Designing a small binder for a hemerythrin-like protein

A histidine stands out from a helix of the target, a hemerythrin-like domain-containing protein, with acidic side chains to one side and a hydrophobic patch to the other. A 66-residue helical minibinder is modelled against this surface. All structures and outcomes here are computed predictions, plausible but untested by experiment.

Target sequence: MNVFEALRQDHDVQRELLEQLADTSGDEQVRRQGFAKLKTELTEHAAAEEKHFYAHLMQHEQTQDKARHSVAEHHDIDECIEQLEKTDYSSPQWLQLFKELQHLVSHHLEEEEQEVFQMGGKVLTDQQKEDLGSQYRNDMEKRRSA

Starting binder: QRVREEFERVERELERLERETGDDDVKFLLEFVRMYMRSHGGPSERLAKLLERRVRRLERRLRRRQ

Computed backbone of the complex, before any changes:
């Protein structure tokens, strides 16, 4: 499994979790438990992606600016997560902020899959794509087991 | 510049953590900070805040395992 396939699989996990939580009726405990799981998936994926994918794109002039942009969006997502954690989980404001997170993440994932992966494919060899995919998968396994 | 000073503070903190632990994530973040400081965008506030968050998360994880 190459790095793009591995990243897409985890993006699909994130999309599913986002959809499940967007369809909640204000039960604080349901939201807290689901959001804790989503937060872990988003934040661990971002860190592993930075380590095993974006760090390599930063080494090429052709992809450096795009990599910086995408990693900066990881900050925007993290900031939105923090705002949700400070908001009453049973409130309608929580759901409004959550839909903003869903929009932000969906835009970010789409941009990665349609633009960044294509550019990365031009600077990475087939062997590099396979090696990075294995490294990413192994790292995510460790992060999910911790 | 304040943002550059913030990157340098994060770099020193990561150098300390690398010496103490040898952790792979610490080594990566140290290299990542250095790459951003040298890149043609230079340091930015958004990236500095992201890196600080990554360091805080790493420190919490390393304390729990120690």

The binder's third helix lies along that histidine, target H75, and the acidic D76, D78 and E82. Its second helix covers target K51, A55 and M58, and the loop between them meets target R68. Every mutation is in the binder, and each mutant is compared with its parent, the best design so far.

1. Are D25->N in helix 2, with R53->K and R54->E in helix 3, harmful or helpful? Result: very harmful, the prediction says. In the parent, binder D25 forms a salt bridge with target K51, R53 with target D78 and E82, and R54 with target E50 and D78. The mutant cannot be placed reliably. Neutralizing one charge and reversing another beside target acids probably spoils the electrostatic match.

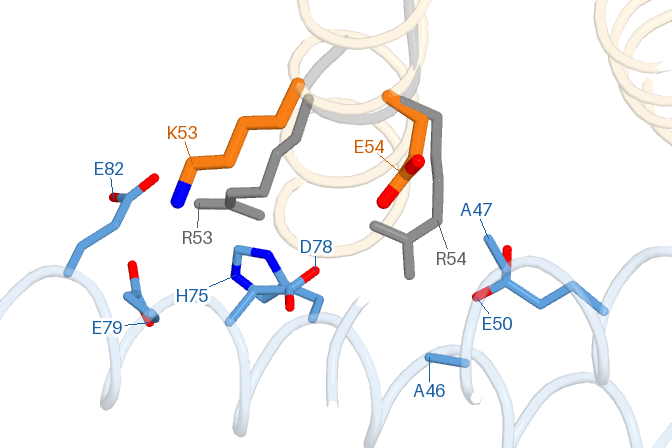
R53->K and R54->E overlaid on the parent's pose near target E50, H75, D78 and E82, with old side chains gray, new ones orange and target residues blue. Throughout, dashed lines are the polar contacts of just the one model drawn; only those that persist from model to model count as bonds in the text.

2. What's the binding verdict on R53->Y and R54->N? Result: unfavorable, with much weaker predicted binding. No trustworthy pose emerges. Tyrosine and asparagine can form hydrogen bonds, but neither carries a positive charge, so the likely loss is the pair of arginines' salt bridges to target E50, D78 and E82.

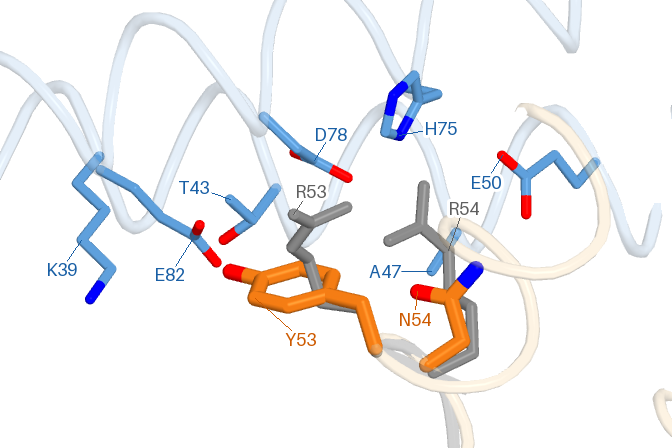
R53->Y and R54->N overlaid on the parent's pose near target E50, H75, D78 and E82.

3. Would a mutant with L47->T and K49->Q, both in helix 3, bind better or worse than the parent? Result: far worse, as modelled. Binder L47 rests against target V71 and A72, whereas the shorter, more polar threonine makes no lasting contact. Q49 stays against target H75 and adds a hydrogen bond to it. That new bond seems a poor trade for the leucine's hydrophobic cover.

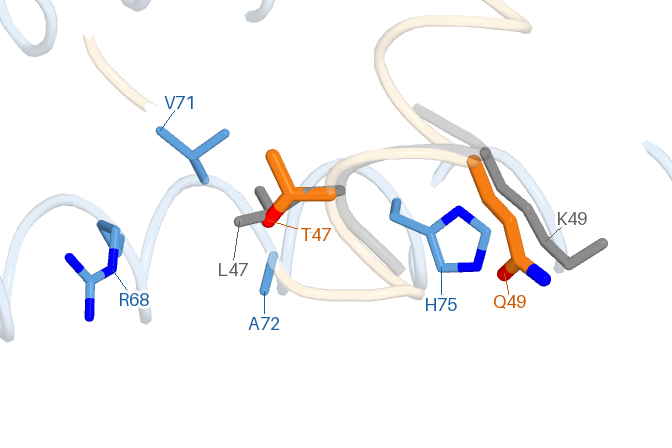
L47->T and K49->Q beside target V71, A72 and H75.

4. Could D24->I, L50->N and R54->K cost the binder some of its grip? Result: yes, the predicted grip loosens sharply. Binder D24, in helix 2, has no regular target partner, but L50, in helix 3, nestles among target V71, H74 and H75. The mutant's placement is uncertain. A polar asparagine in that sheltered spot is one suspect, and lysine may not reproduce R54's bridges to target E50 and D78.

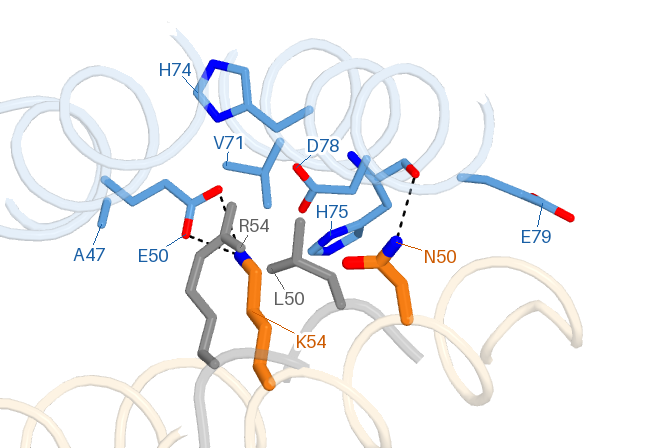
L50->N and R54->K near target E50, V71, H74, H75 and D78.

5. Do the loop mutation S39->M, plus R46->K and L50->F in helix 3, harm or help? Result: they are predicted to do great harm. Binder M39 still touches target Q64 and R68 but lacks serine's hydrogen bond to R68. K46 keeps arginine's contacts, including the salt bridge to target D76. F50 trades target H74 for target E50, and binder L47 slips off target V71, suggesting that the ring disturbs the fit.

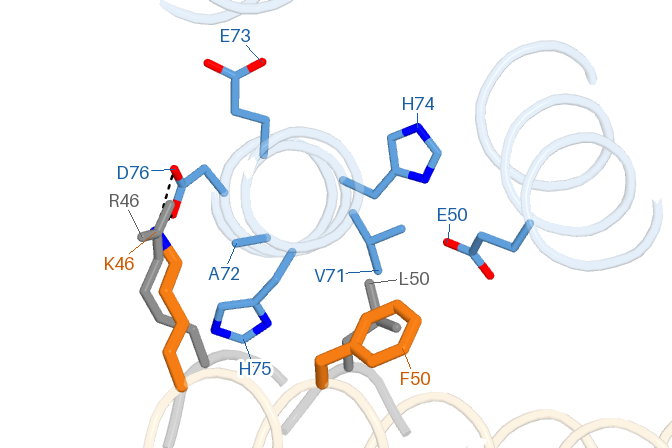
R46->K and L50->F among target E50, V71, H74, H75 and D76.

6. How does the verdict fall on R46->N and R53->N? Result: unfavorable, with weaker computed binding. Binder N46 only grazes the target, losing the salt bridge to target D76. N53 gives up its contacts with target H75 and D78 and offers just a hydrogen bond to E82. Binder R57 picks up a bridge to target D78, which apparently cannot make up for shortening and neutralizing both arginines.

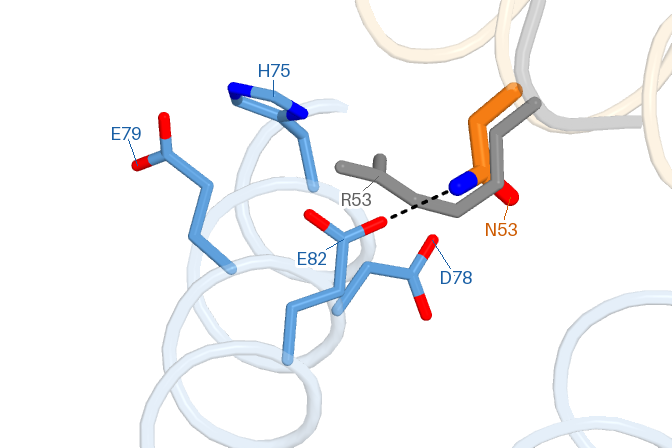
R53->N facing target H75, D78 and E82.

7. Would R46->K with R54->H bind better or worse than the parent? Result: far worse, in the prediction. Binder K46 keeps the bridge to target D76, though it leaves A72. H54, shorter than arginine and mostly uncharged, replaces the bridges to target E50 and D78 with a hydrogen bond to E50. Binder L50 also loses target V71, so the lost charge may come with a poorer seating of the helix.

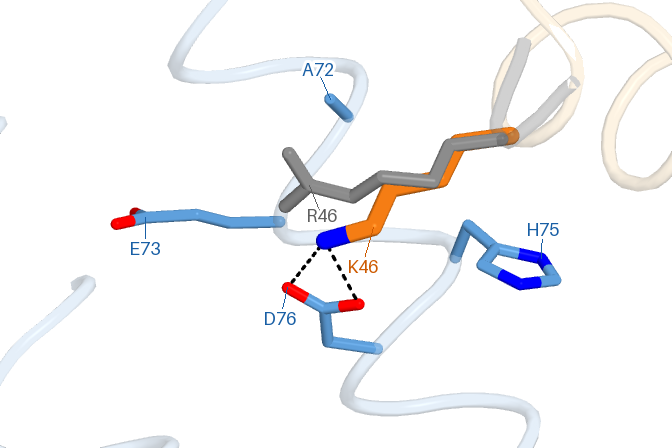
R46->K beside target A72, H75 and D76.

8. Might D25->F and L50->E loosen the binder's hold? Result: yes, the modelled hold is much looser. The mutant finds no dependable position. Phenylalanine cannot form the salt bridge to target K51, and glutamate would put a charge against target V71, near the target's own acids E50 and D78. Either could explain the drop.

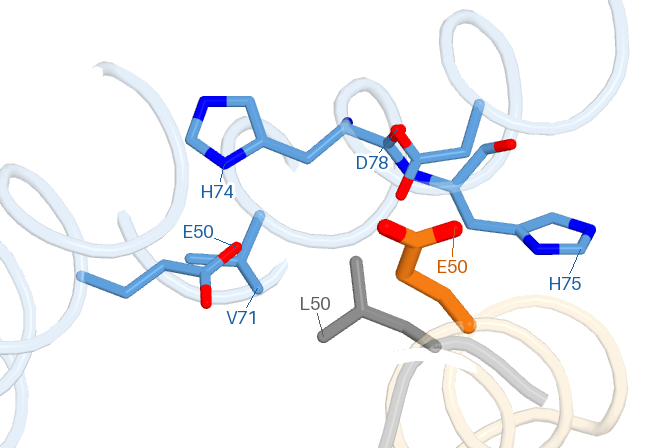
L50->E overlaid on the parent's pose near target E50, V71, H74, H75 and D78.

9. Are Y36->F in helix 2, with R46->K and L51->G in helix 3, harmful or helpful? Result: helpful, according to the prediction. Binder F36 keeps tyrosine's contacts with target M58, R68 and V71, and its backbone gains a hydrogen bond to R68. A ring without the hydroxyl may suit this largely nonpolar patch. K46 retains the bridge to target D76, R57 gains one to target D78, and binder position 51 stays off the interface. No mutation can be credited alone, and all three carry forward in the new parent.

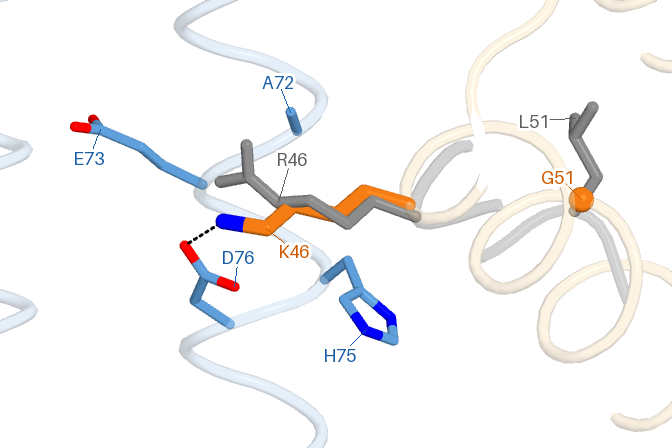
R46->K and L51->G, with target A72, H75 and D76.

10. What's the verdict on F28->A and F36->Y in helix 2, with G42->K in the loop? Result: unfavorable, with far weaker binding expected. Binder F28 spans target E50, K51 and A55, while alanine reaches only K51. Y36 hydrogen-bonds to target R68 but loses V71, and K42 preserves glycine's backbone bond to R68. The shrunken hydrophobic contact from helix 2 is a likely cause.

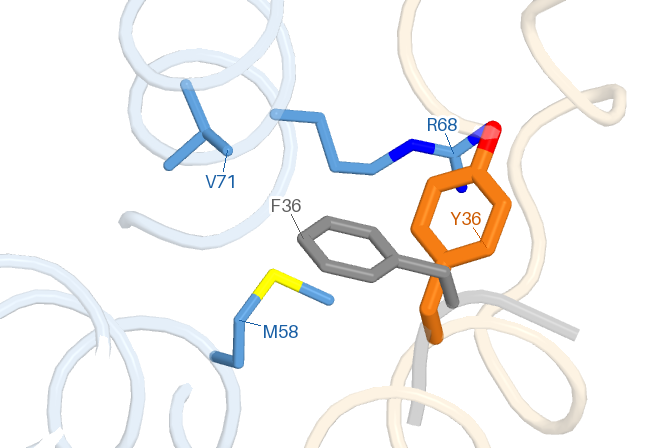
F36->Y beside target M58, R68 and V71.

11. Would P43->A in the loop, together with L47->A, bind better or worse than the parent? Result: much worse, as computed. Binder P43 only brushes target R68, but L47 covers target V71 and A72, and neither alanine keeps a stable contact. As with threonine in mutant 3, a small side chain at binder position 47 appears to leave that patch bare.

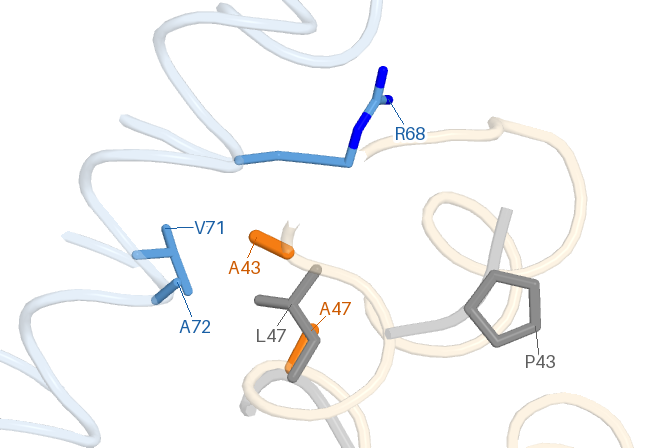
P43->A and L47->A near target R68, V71 and A72.

12. Could P43->L and the helix 3 mutation R60->E cost the binder some grip? Result: no, the predicted grip tightens. Neither new side chain holds a lasting target contact, and the binder even loses F36's backbone bond to target R68 and its loop contacts with target Q64. The contacts do not explain the gain, though a change in loop shape or in helix 3's charge balance might. Both mutations join the parent.

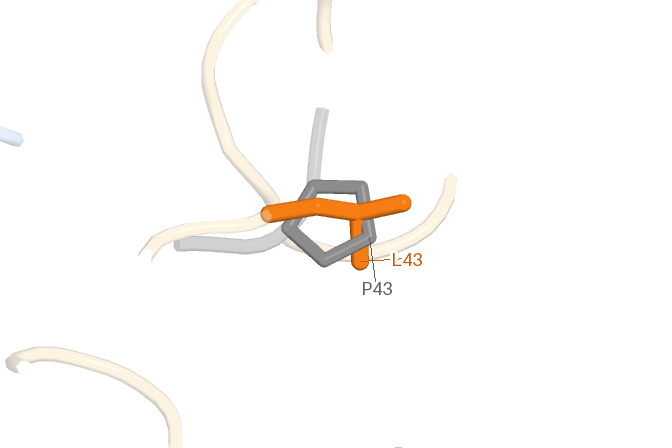
P43->L, with no target residue near enough to be drawn.

13. Are the loop mutations S39->V and G41->D harmful or helpful? Result: neither, with predicted binding about the same. Binder V39 leans on target R68 where serine forms a hydrogen bond, and D41 makes a salt bridge to R68 where glycine hardly reaches it. Binder H40 loses its backbone bond to the same arginine. Gains and losses seem to cancel, and the parent is kept.

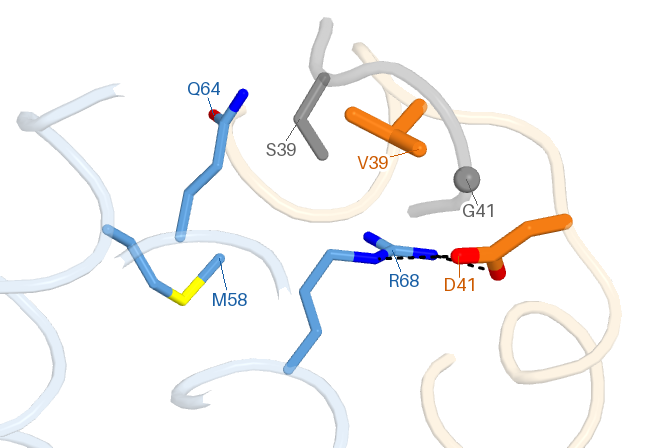
S39->V and G41->D near target Q64 and R68.

14. What's the binding verdict on S39->V and G41->D plus A48->V in helix 3? Result: unfavorable, with weaker modelled binding. Binder V39 now touches target Q64, and D41 only skims R68. The sole difference from mutant 13 is A48->V, at a position with no regular target contact before or after. Valine favors helices less than alanine does, so it may unsettle the nearby loop indirectly.

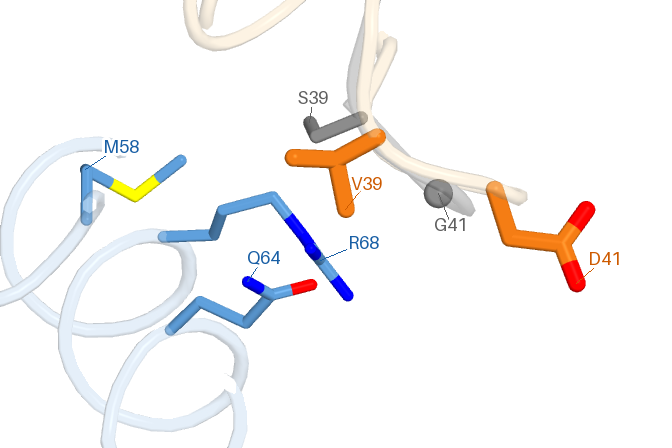
S39->V and G41->D with target M58, Q64 and R68.

15. Would L50->F, R54->F and R57->K, all in helix 3, bind better or worse than the parent? Result: far worse, the prediction suggests. The mutant has no credible placement. Phenylalanine at 54 cannot bridge to target E50 and D78, and the ring at 50 may crowd target V71, H74 and H75. Lysine keeps the charge with which binder R57 meets target D78, so it is the mildest change chemically.

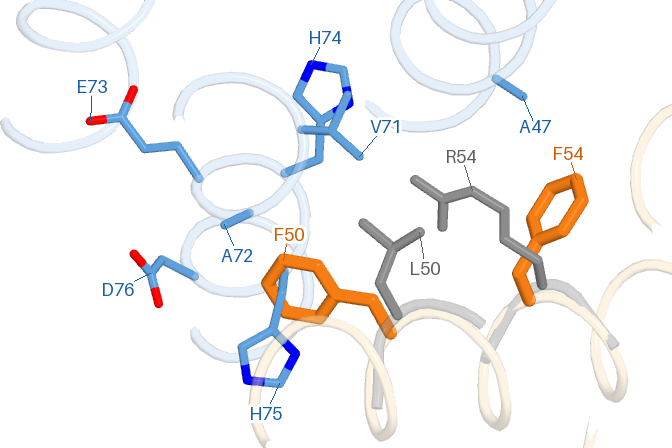
L50->F and R54->F overlaid on the parent's pose near target V71, H74 and H75.

16. Could K46->A and L50->P weaken the binder's grip? Result: yes, the computed grip loosens greatly. The pose becomes too uncertain to read. Alanine cannot form the salt bridge to target D76. Proline lacks a backbone amide hydrogen and probably kinks helix 3 just where leucine meets target V71, H74 and H75.

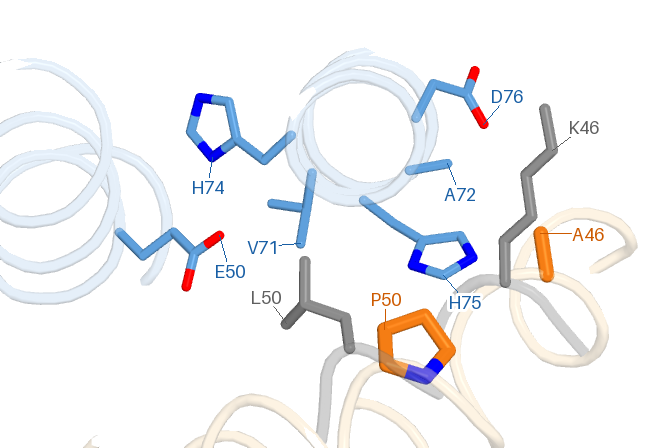
K46->A and L50->P near target V71, H74, H75 and D76.

17. Do F36->Y, L50->A and R57->Q harm or help? Result: they harm predicted binding severely. Binder Y36 again loses target V71, and A50 keeps only target H75, leaving V71 and H74. Q57 scarcely reaches target T43 and D78, so arginine's salt bridge is gone. Uncovering target V71 from both helices plausibly adds to the cost of the lost charge.

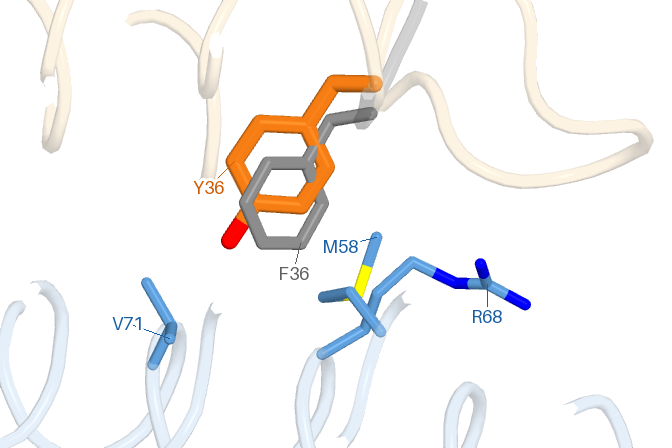
F36->Y near target M58, R68 and V71.

18. Where does the verdict land on F28->L, L50->F and R53->S? Result: unfavorable, with much weaker predicted binding. Binder L28 touches only target K51, giving up E50 and A55. F50 again swaps target H74 for target E50, while binder F32 and F36 both leave target V71. S53 is too short to engage target H75, D78 or E82 properly. The losses span both helices, so the blame cannot be divided.

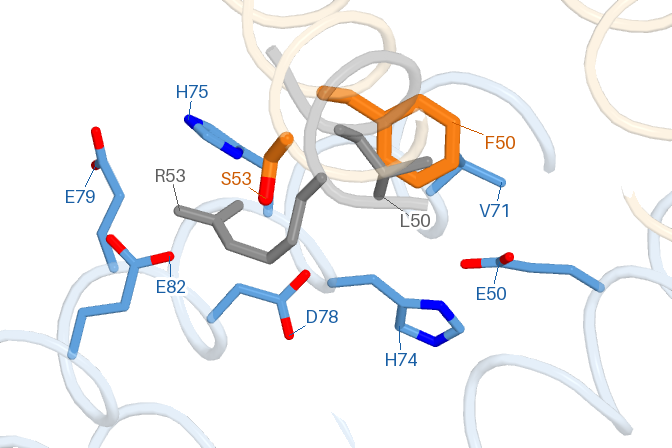
L50->F and R53->S among target E50, V71, H75, D78 and E82.

19. Would F32->H in helix 2, with R53->E and R57->N, bind better or worse than the parent? Result: far worse, as modelled. Binder F32 lies across target E50, Y54, A55 and V71, but the more polar histidine keeps only A55. E53 still hydrogen-bonds to target H75, yet brings a negative charge close to target D78 and E82. N57 lets go of target T43 and D78. Repulsion and lost hydrophobic contact probably act together.

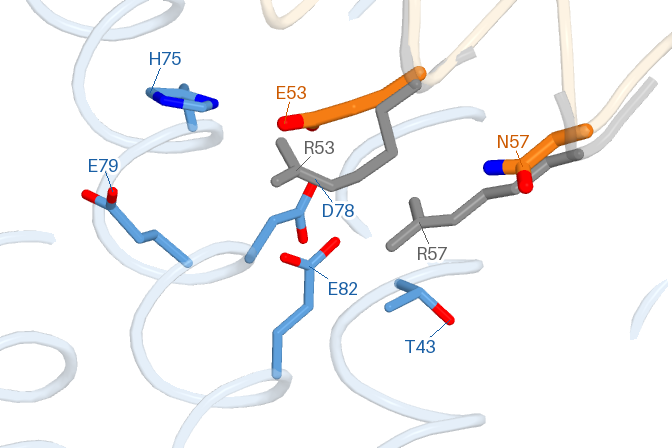
R53->E and R57->N facing target T43, H75, D78 and E82.

The best design overall is mutant 12, which carries Y36->F, P43->L, R46->K, L51->G and R60->E. It is predicted to bind far better than the starting design, and its interface is modelled with confidence.

Final binder: QRVREEFERVERELERLERETGDDDVKFLLEFVRMFMRSHGGLSEKLAKLGERRVRRLEERLRRRQ

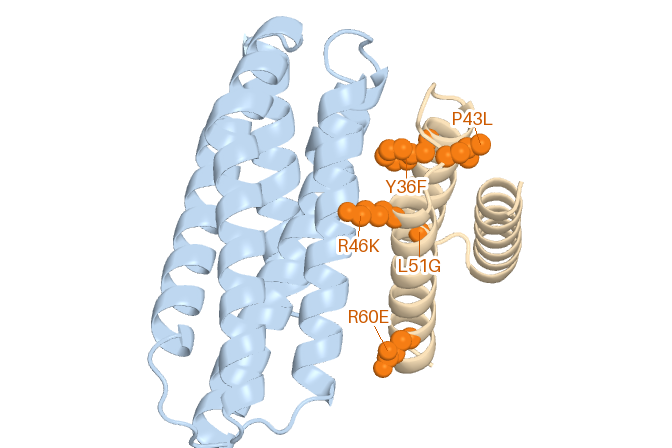
The final complex, with the target pale blue, the binder pale orange and side chains that differ from the start as orange spheres.

The predictions favor a binder with a hydrophobic center and a positively charged edge. In the center, they favor phenylalanines at binder positions 28, 32 and 36, covering the target from K51 and A55 to M58 and V71. They also favor leucines at 47 and 50, against target V71, A72, H74 and H75. Every mutant replacing either leucine fares much worse, though always with other mutations present.

Along the edge, the predictions favor long, positive side chains: lysine or arginine at binder position 46 for target D76, and arginines at 53, 54 and 57 for target E50, D78 and E82. Binder D25 supplies the opposite charge for target K51, and the loop seems to allow more than one way of meeting target R68. The changes to avoid, on these predictions, are short or acidic side chains facing the target's acids, small or polar ones in the center, and a ring or proline at binder position 50.